The target is a DUF2185 domain-containing protein: MTWNFLQPRNLAVITTNRVVAGENEVLHVSHDEDDGGWQFLDGAAFAEADALVVGLGRMIDSDPTLAELADLPEGFVAKRRSKSDAWVRERRV

The starting antibody Fv, with its heavy (H:) and light (L:) chains each numbered sequentially, is: VH: QVQLQQSGAELVKPGASVKLSCKASGYITILSAINWVRQRPEQGLEWIGWIRFSNGKTQYNEKFKGKATLTTDTSSSTAYMQLSRLTSEDSAVYFCARTGVNKVFSYWGQGTLVTVSA VL: DIVMTQSPATLSVTPGDRVSLSCRASQSVEQNLHWYQQKSHESPRLLIKYAKQLASGIPSRFSGSGSGSDFTLSINSVEPEDVGVYYCQNTYSSPPTFGAGTKLELK

Folding the sequences together gives this model.
């Protein structure tokens, strides 16, 4: 699988225990301005205790459909209704 | 847009304490933190510590334990640093800088000058 | 603590010069090395993250190279506004540490 991100595979990114466990799909992605970090979330509310830090590569390996967001600029979010739906991108205000 | 606004300059006497503030605007992640950095006159940059907005968790440089105390007010997205028992060696510009899960200091406040003088 | 050693301490240049600033870590930091520029009376500004990645809004004349313990910041063609102090920073381990800086000045 071709690595399309500018960031390395071991970049620390935020996700949740539900996503890592395979219970929920990644439906909300952000590329954050504060440190160039990424969040891969299911869109449901979560507490800090549910947050996990993993390598970027792990997220892409588990869901290759995330690879099309490799060009998502810092300060932007992408959302989809399901894994089979297209991403809608918008600037986070 | 991410911005950090620091409190104004302080002129204080030896033995006093001061409390500096750093107000963050823009989106804050669950792991967002404010780092504090000291720059004494004509010297480099020294990391003091960080505090996480979501839970107030801190980490301090051992050099500054007992000197600096970091707190937050989550409702106003403001971090504070109290510097205790000031001496002339504490005269410096103090910066805040924001990080998330990756420890790159992408955004810096404008700095607060603290002058300790008899 | 990881010690970051920068050289030279001061670099005097003419606009248009190609310059290189060195940063050496006392142990491997892998690619957890970042470069900042501080102009007189300003806060530091991020230039390069993770050794090689140009930060948003930074001119392409700036570039970074290296990994492990030896790193270089390069300016392809120095401009007058590049005057200032350049710091490298390790974030591999706590505490994050800065080098003493390289002052870039015009002849």
């Amino acid at each position: 699988m071709t690595w399309n991100f500018l960031q390395p595979r071991n970049l620390a990114v935020i996700t949740t225990n539900r996503v890592v466990a395979g219970e929920n799909e990644v439906l909300h992605v952000s590329h954050d301005e504060d440190d160039g970090g990424w969040q891969f979330l299911d869109g449901a509310a979560f507490a800090e205790a549910d947050a996990l830090v993993v390598g970027l590569g792990r997220m892409i390996d588990s869901d290759p459909t995330l690879a099309e967001l490799a060009d998502l600029p810092e300060g932007f979010v992408a959302k989809r209704r399901s894994k089979s739906d297209a991403w809608v991108r918008e600037r986070r205000v | 847009q991410v911005q950090l606004q620091q409190s104004g300059a302080e002129l204080v006497k030896p033995g006093a304490s001061v409390k500096l503030s750093c107000k963050a605007s823009g989106y804050i992640t669950i792991l967002s933190a404010i780092n504090w950095v000291r720059q004494r006159p004509e010297q480099g940059l020294e990391w003091i510590g960080w505090i996480r907005f979501s839970n107030g968790k801190t980490q301090y440089n051992e050099k500054f334990k007992g000197k600096a105390t970091l707190t937050t007010d989550t409702s106003s997205s403001t971090a504070y640093m109290q510097l205790s028992r000031l001496t002339s060696e504490d005269s410096a510009v103090y910066f805040c800088a924001r990080t998330g899960v990756n420890k790159v200091f992408s955004y810096w406040g404008q700095g607060t000058l603290v002058t300790v003088s008899a | 603590d990881i010690v970051m050693t920068q050289s030279p301490a001061t670099l005097s240049v003419t606009p248009g010069d190609r310059v290189s600033l060195s940063c050496r870590a006392s142990q491997s930091v892998e690619q957890n090395l970042h470069w900042y520029q501080q102009k007189s009376h300003e806060s530091p500004r991020l230039l390069i993250k993770y050794a090689k990645q140009l930060a948003s809004g930074i001119p392409s004349r700036f570039s970074g190279s290296g990994s492990g313990s030896d790193f270089t910041l390069s300016i392809n063609s120095v401009e007058p506004e590049d005057v200032g102090v350049y710091y490298c920073q390790n974030t591999y381990s706590s505490p994050p540490t800065f080098g003493a800086g390289t002052k870039l000045e015009l002849k």

All structures and binding effects described here are computed, and none has been measured.

In the first round, is H:T29K together with H:K57E predicted to help, hurt or be neutral? It helps, and the pair gives the new running best. H:T29 only rests against target Q39, whereas the lysine in this CDR-H1 position also reaches target I14 and forms salt bridges with target D32, D34 and D35. Elsewhere, H:R52 and H:N55 lose their bonds to target E48, and H:S32 its bond to target D34. H:57 makes no lasting contact in either form, so a positive charge in the acidic cluster is the likelier cause, though neither edit is tested alone.

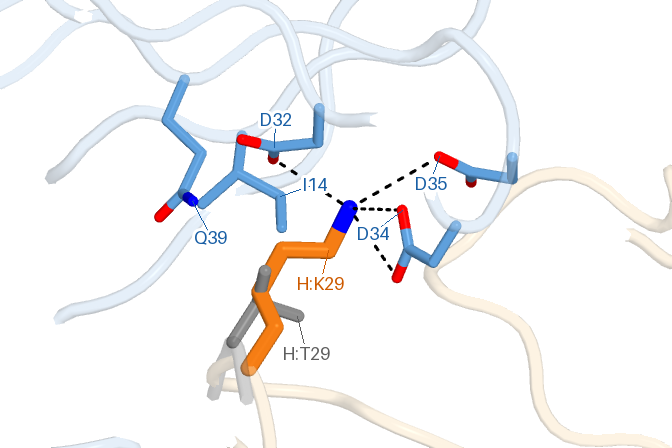
H:T29K is shown beside target I14, D32, D34, D35 and Q39, with the old side chain gray, the new one orange and target residues blue. Throughout, dashed lines are the polar contacts of just the one model drawn; some don't hold up in repeat predictions, and the text doesn't count them.

What is the expected effect of H:S54T with H:G100K? They are expected to diminish binding greatly, and both are dropped. In the running best, H:S54 hydrogen-bonds to target E48, and the backbone of H:G100 to target D34. The variant cannot be placed reliably on the target, so there are no new contacts to read. CDR-H3 may need the small size or flexibility of glycine here, even with acidic residues nearby to attract a lysine.

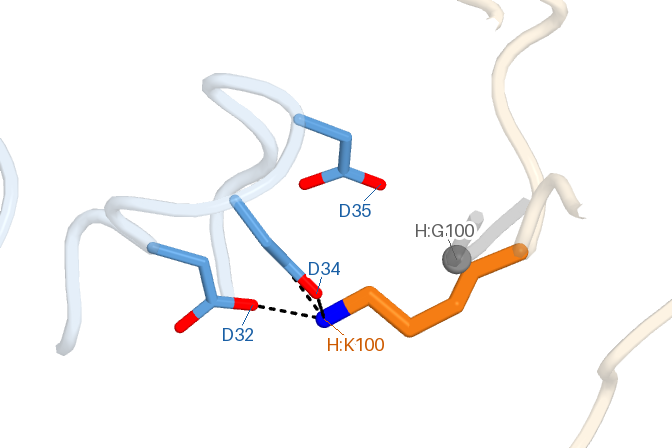
H:G100K is shown with target D32, D34 and D35.

How do H:A33D and H:T99S alter the way the binder recognises the target? Predicted recognition improves, and both edits are kept. Neither new residue holds a steady contact, and the old threonine only grazes target D34 and D35. Farther away, L:E30 gains a hydrogen bond to target N10, while H:V101 loses a backbone bond to target D35. The loops may settle differently, but contacts at the edited positions do not explain the gain.

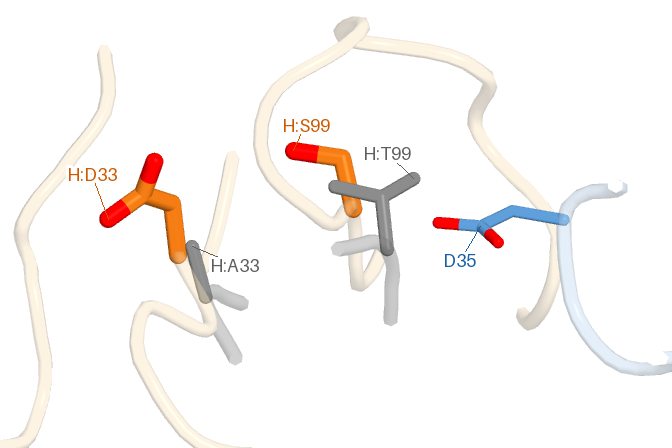
H:T99S and H:A33D are shown with target D35.

Is H:Y107L bad news for binding? No, the prediction is neither good nor bad, and the running best keeps its tyrosine. The ring lies against target D34, while leucine makes no lasting contact. This touch at the end of CDR-H3 therefore seems to contribute little.

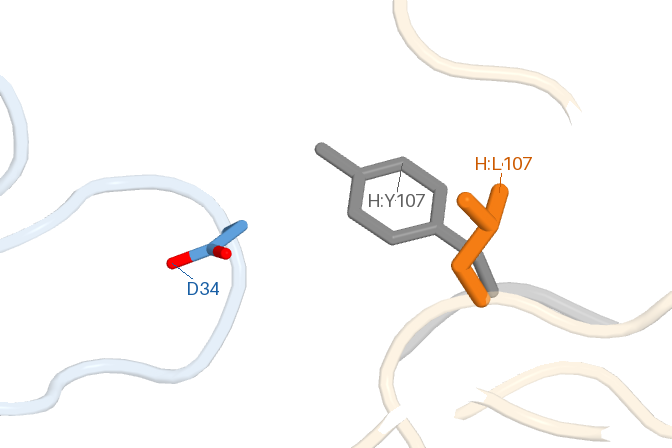
H:Y107L is shown with target D34.

Is the L:Q53I variant a stronger binder than the running best? Yes, it is predicted to be stronger, and it takes over. The CDR-L2 glutamine hydrogen-bonds to target Q7, and isoleucine trades that bond for packing against target L6 and Q7. H:S106 also gains a bond to the backbone of target D34. An exposed hydrogen bond competes with water, so covering a hydrophobic leucine is plausibly worth more.

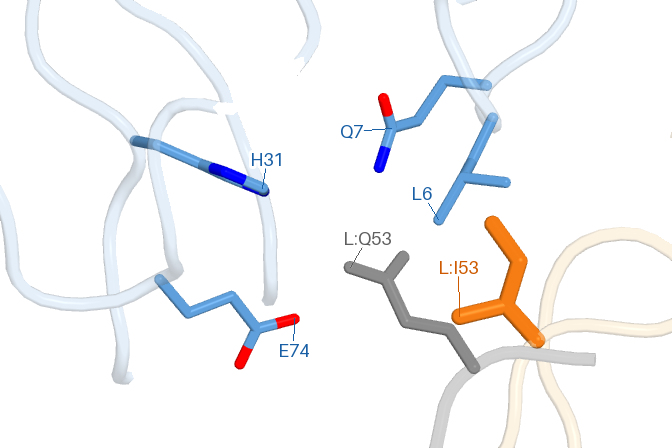
L:Q53I is shown with target L6, Q7, H31 and E74.

Should the L:K49Y variant be tagged better, worse or a tie? It is a predicted tie, so lysine stays. This framework residue forms a salt bridge with target E74, and tyrosine offers a hydrogen bond to the same carboxylate. A neutral donor can apparently stand in for the charge.

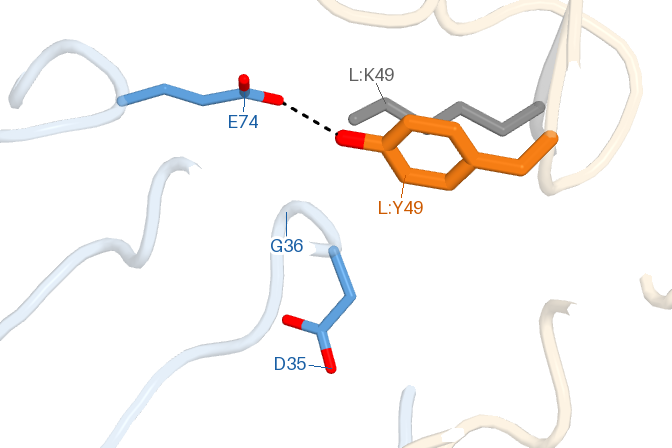
L:K49Y is shown with target D35, G36 and E74.

Do H:S54Y and H:S106Y together help, hurt or make no difference? They are predicted to help, and both join the running best. H:S106 bonds only to the backbone of target D34, but the tyrosine spreads across target D34, D35 and G36 and hydrogen-bonds to target E74. At H:54, tyrosine gives up serine's hydrogen bond to target E48 and merely brushes it. The broader CDR-H3 contact is the more plausible source of the gain, although this round does not separate the two.

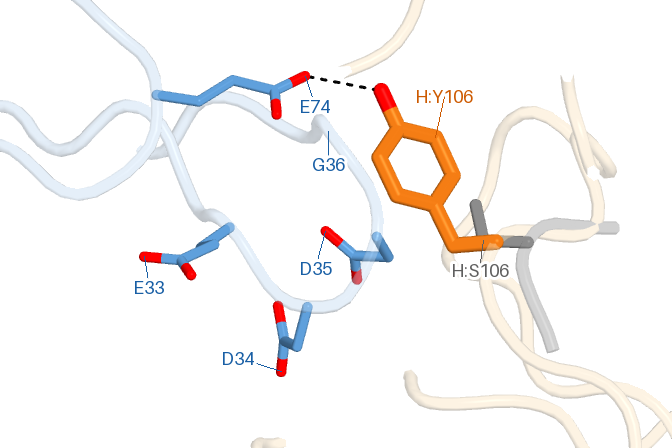
H:S106Y is shown with target E33, D34, D35, G36 and E74.

What effect is H:Y54H expected to have on binding? Essentially none, and tyrosine is retained. Either ring only skims target E48, which suggests that this CDR-H2 position lies at the rim of the interface, where the choice between them matters little.

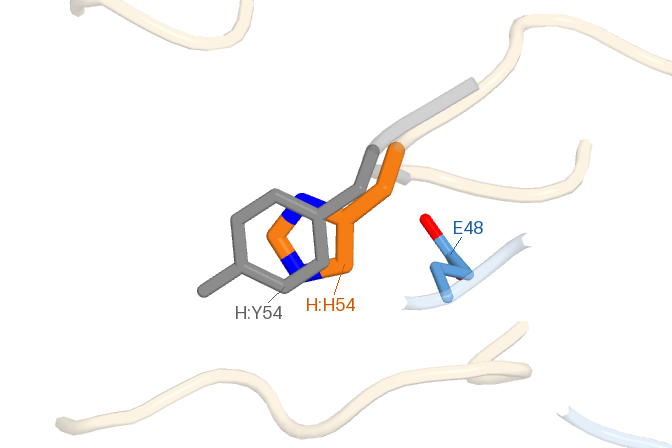
H:Y54H is shown with target E48.

How does recognition change with H:S99E and L:K49N? It is predicted to worsen, and neither edit is kept. Asparagine at L:49 loses the salt bridge to target E74 and, unlike the longer tyrosine, puts nothing in its place. Glutamate at H:99 hardly meets target D35, just like serine, but it brings a negative charge toward an acidic loop. The lost bond, charge repulsion or both could be responsible.

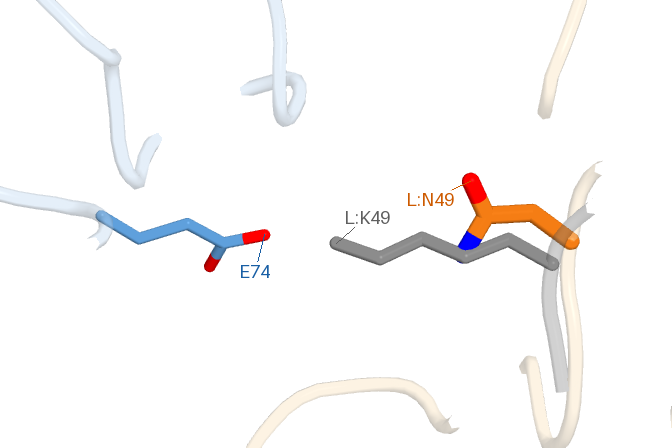
L:K49N is shown with target E74.

Is the L:N32H variant better, worse or tied? It is computed to be better and becomes the running best. The CDR-L1 asparagine scarcely reaches target N10, whereas histidine both lies against it and hydrogen-bonds to it. With no other contacts changing, the likely explanation is that the larger ring closes a gap while still offering a polar partner to the target's amide.

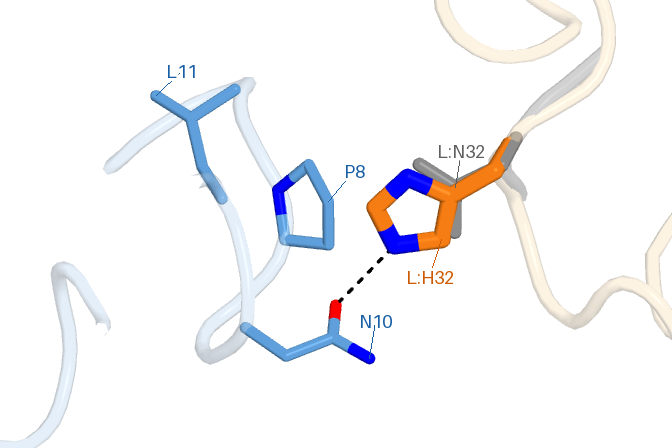
L:N32H is shown with target P8, N10 and L11.

Does H:Y107W rate as helpful, harmful or neutral? It is neutral in the prediction and is not adopted. Tryptophan keeps the contact with target D34 and adds a hydrogen bond to the backbone of target E33, while H:V101 picks up target I14. Added contact at H:107 seems to count for as little as the contact that leucine removes.

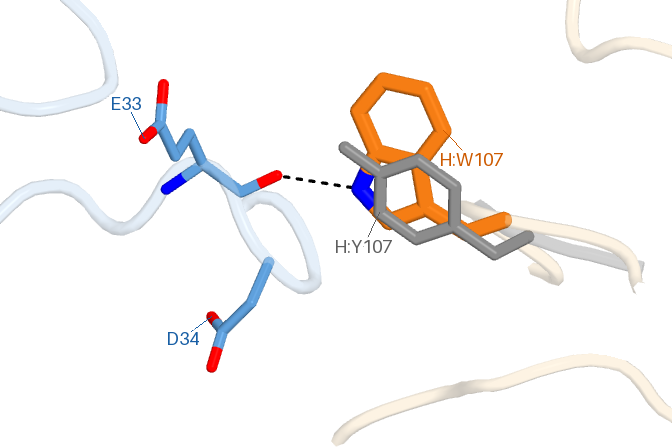
H:Y107W is shown with target E33 and D34.

Is the combination of H:Y107V and L:H32L bad news for binding? Yes, predicted binding weakens, and the running best stands. Leucine at L:32 loses the hydrogen bond to target N10 and only grazes that residue and target P8. Valine at H:107 keeps little contact with target D34, and H:K29 loses its salt bridge to the same aspartate. Since H:107 tolerates leucine and tryptophan, suspicion falls on the loss of histidine, but the branched valine may also contribute.

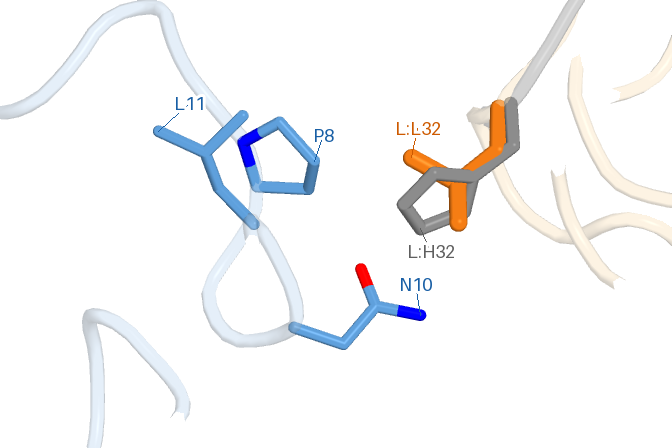
L:H32L is shown with target P8, N10 and L11.

Does a variant with H:G100Y and H:V101P bind more strongly than the running best? No, it is predicted to be far weaker and is set aside. Tyrosine meets target I14 and V53, where glycine only brushes target D35, and proline adds target I14 to valine's contacts with target A12 and V53. However, H:L31 loses its backbone bond to target E48, and H:R98 its packing on target D34. These changes hardly explain so large a drop. A bulky ring next to a rigid proline may strain CDR-H3.

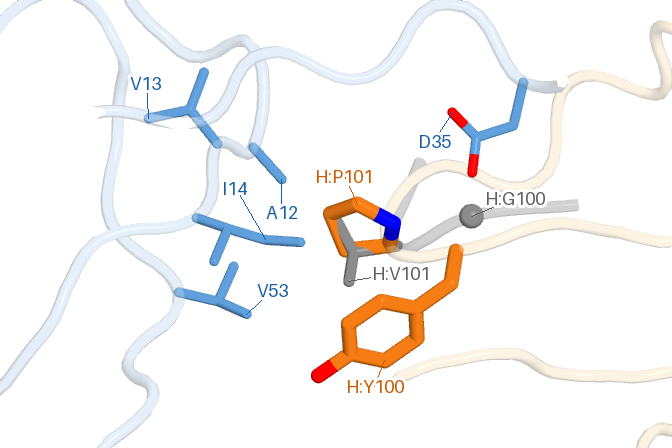
H:V101P and H:G100Y are shown with target A12, V13, I14, D35 and V53.

What should L:Y50D be expected to do? It is expected to diminish binding, so tyrosine remains. The CDR-L2 ring covers target P8 and L11, while aspartate reaches only the proline. H:N102 also loses its hold on target L11 and A12, despite some new CDR-H3 contacts nearby. A small charged group probably suits this nonpolar patch poorly, and the ring may help position the neighbouring loop.

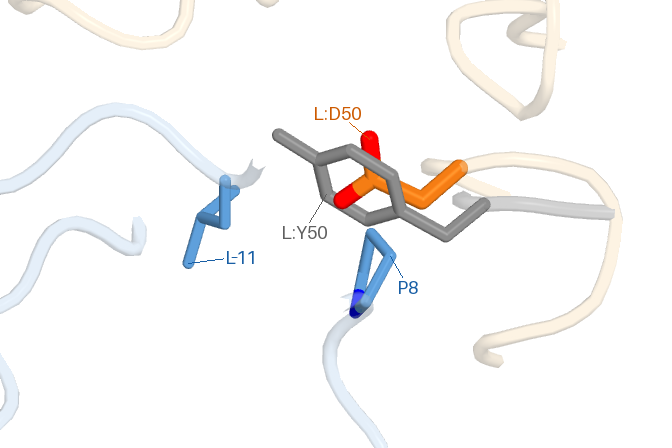
L:Y50D is shown with target P8 and L11.

How does H:N102I affect recognition of the target? Modelled recognition worsens, and asparagine is kept. Both side chains sit against target L11 and A12, but only asparagine can hydrogen-bond to the backbone of target A12. L:I53 also loses contact with target Q7. Covering a polar backbone group without giving it a partner is the likely cost.

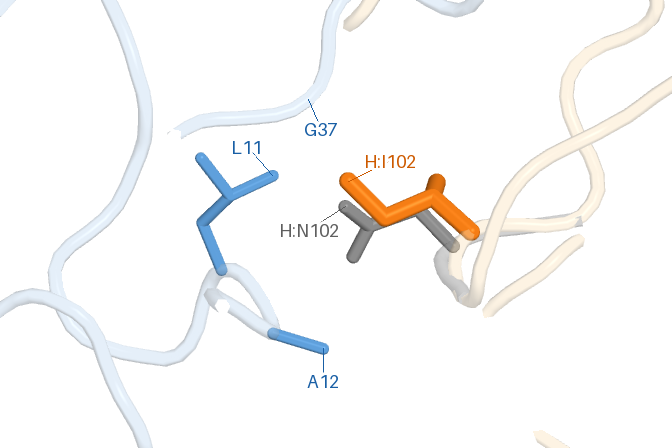
H:N102I is shown with target L11, A12 and G37.

Are H:R52Y and H:R98N together bad news for the binder? Yes, they are predicted to be very bad news, and both are discarded. In the running best, H:R98 lies against target D34 and forms a salt bridge with it, while H:R52 has no steady partner. No dependable model of the variant complex emerges. Losing the charge at the base of CDR-H3 is the natural suspect, though a structural role for H:R52 cannot be excluded.

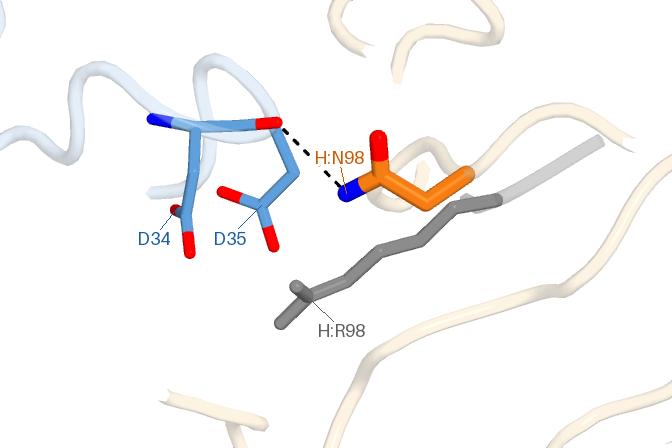
H:R98N is shown with target D34 and D35.

The best design overall carries H:T29K, H:A33D, H:S54Y, H:K57E, H:T99S, H:S106Y, L:N32H and L:Q53I. It is predicted to bind far better than the start, with a confidently modelled interface.

Its sequence is: VH: QVQLQQSGAELVKPGASVKLSCKASGYIKILSDINWVRQRPEQGLEWIGWIRFYNGETQYNEKFKGKATLTTDTSSSTAYMQLSRLTSEDSAVYFCARSGVNKVFYYWGQGTLVTVSA VL: DIVMTQSPATLSVTPGDRVSLSCRASQSVEQHLHWYQQKSHESPRLLIKYAKILASGIPSRFSGSGSGSDFTLSINSVEPEDVGVYYCQNTYSSPPTFGAGTKLELK

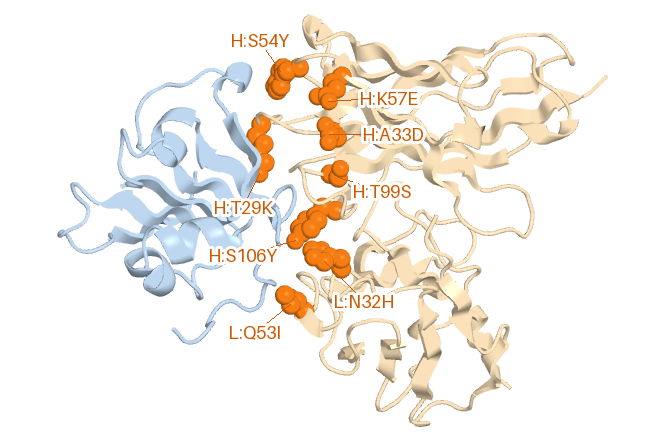
The whole final complex is shown with the target pale blue, the binder pale orange and side chains that differ from the start as orange spheres.

Against this target, the predictions favor positive charge facing the acidic stretch of D32, D34 and D35, supplied by lysine at H:29 and arginine at H:98. They favor a tyrosine at H:106 that spans this loop and reaches target E74, along with a long hydrogen-bond donor, lysine or tyrosine, at L:49. The evidence for those three heavy-chain positions comes from paired edits.

Along target L6 to A12, the predictions favor a mix of hydrophobic and polar partners: isoleucine at L:53 for target L6, tyrosine at L:50 for target P8 and L11, histidine at L:32 and glutamate at L:30 for target N10, and asparagine at H:102 for the backbone of target A12. The nonpolar H:I30, H:L31 and H:V101 complete the interface around target A12, I14, F46, E48 and V53. There is some freedom at H:54 and H:107.

The predictions argue against aspartate at L:50 and against trading the hydrogen bond of H:102 for hydrophobic bulk. Less certainly, because the edits come in pairs, they also disfavor leucine at L:32, a short side chain at L:49, an acid at H:99, removal of the charge at H:98, and any enlarging or stiffening of the glycine and valine at H:100 and H:101.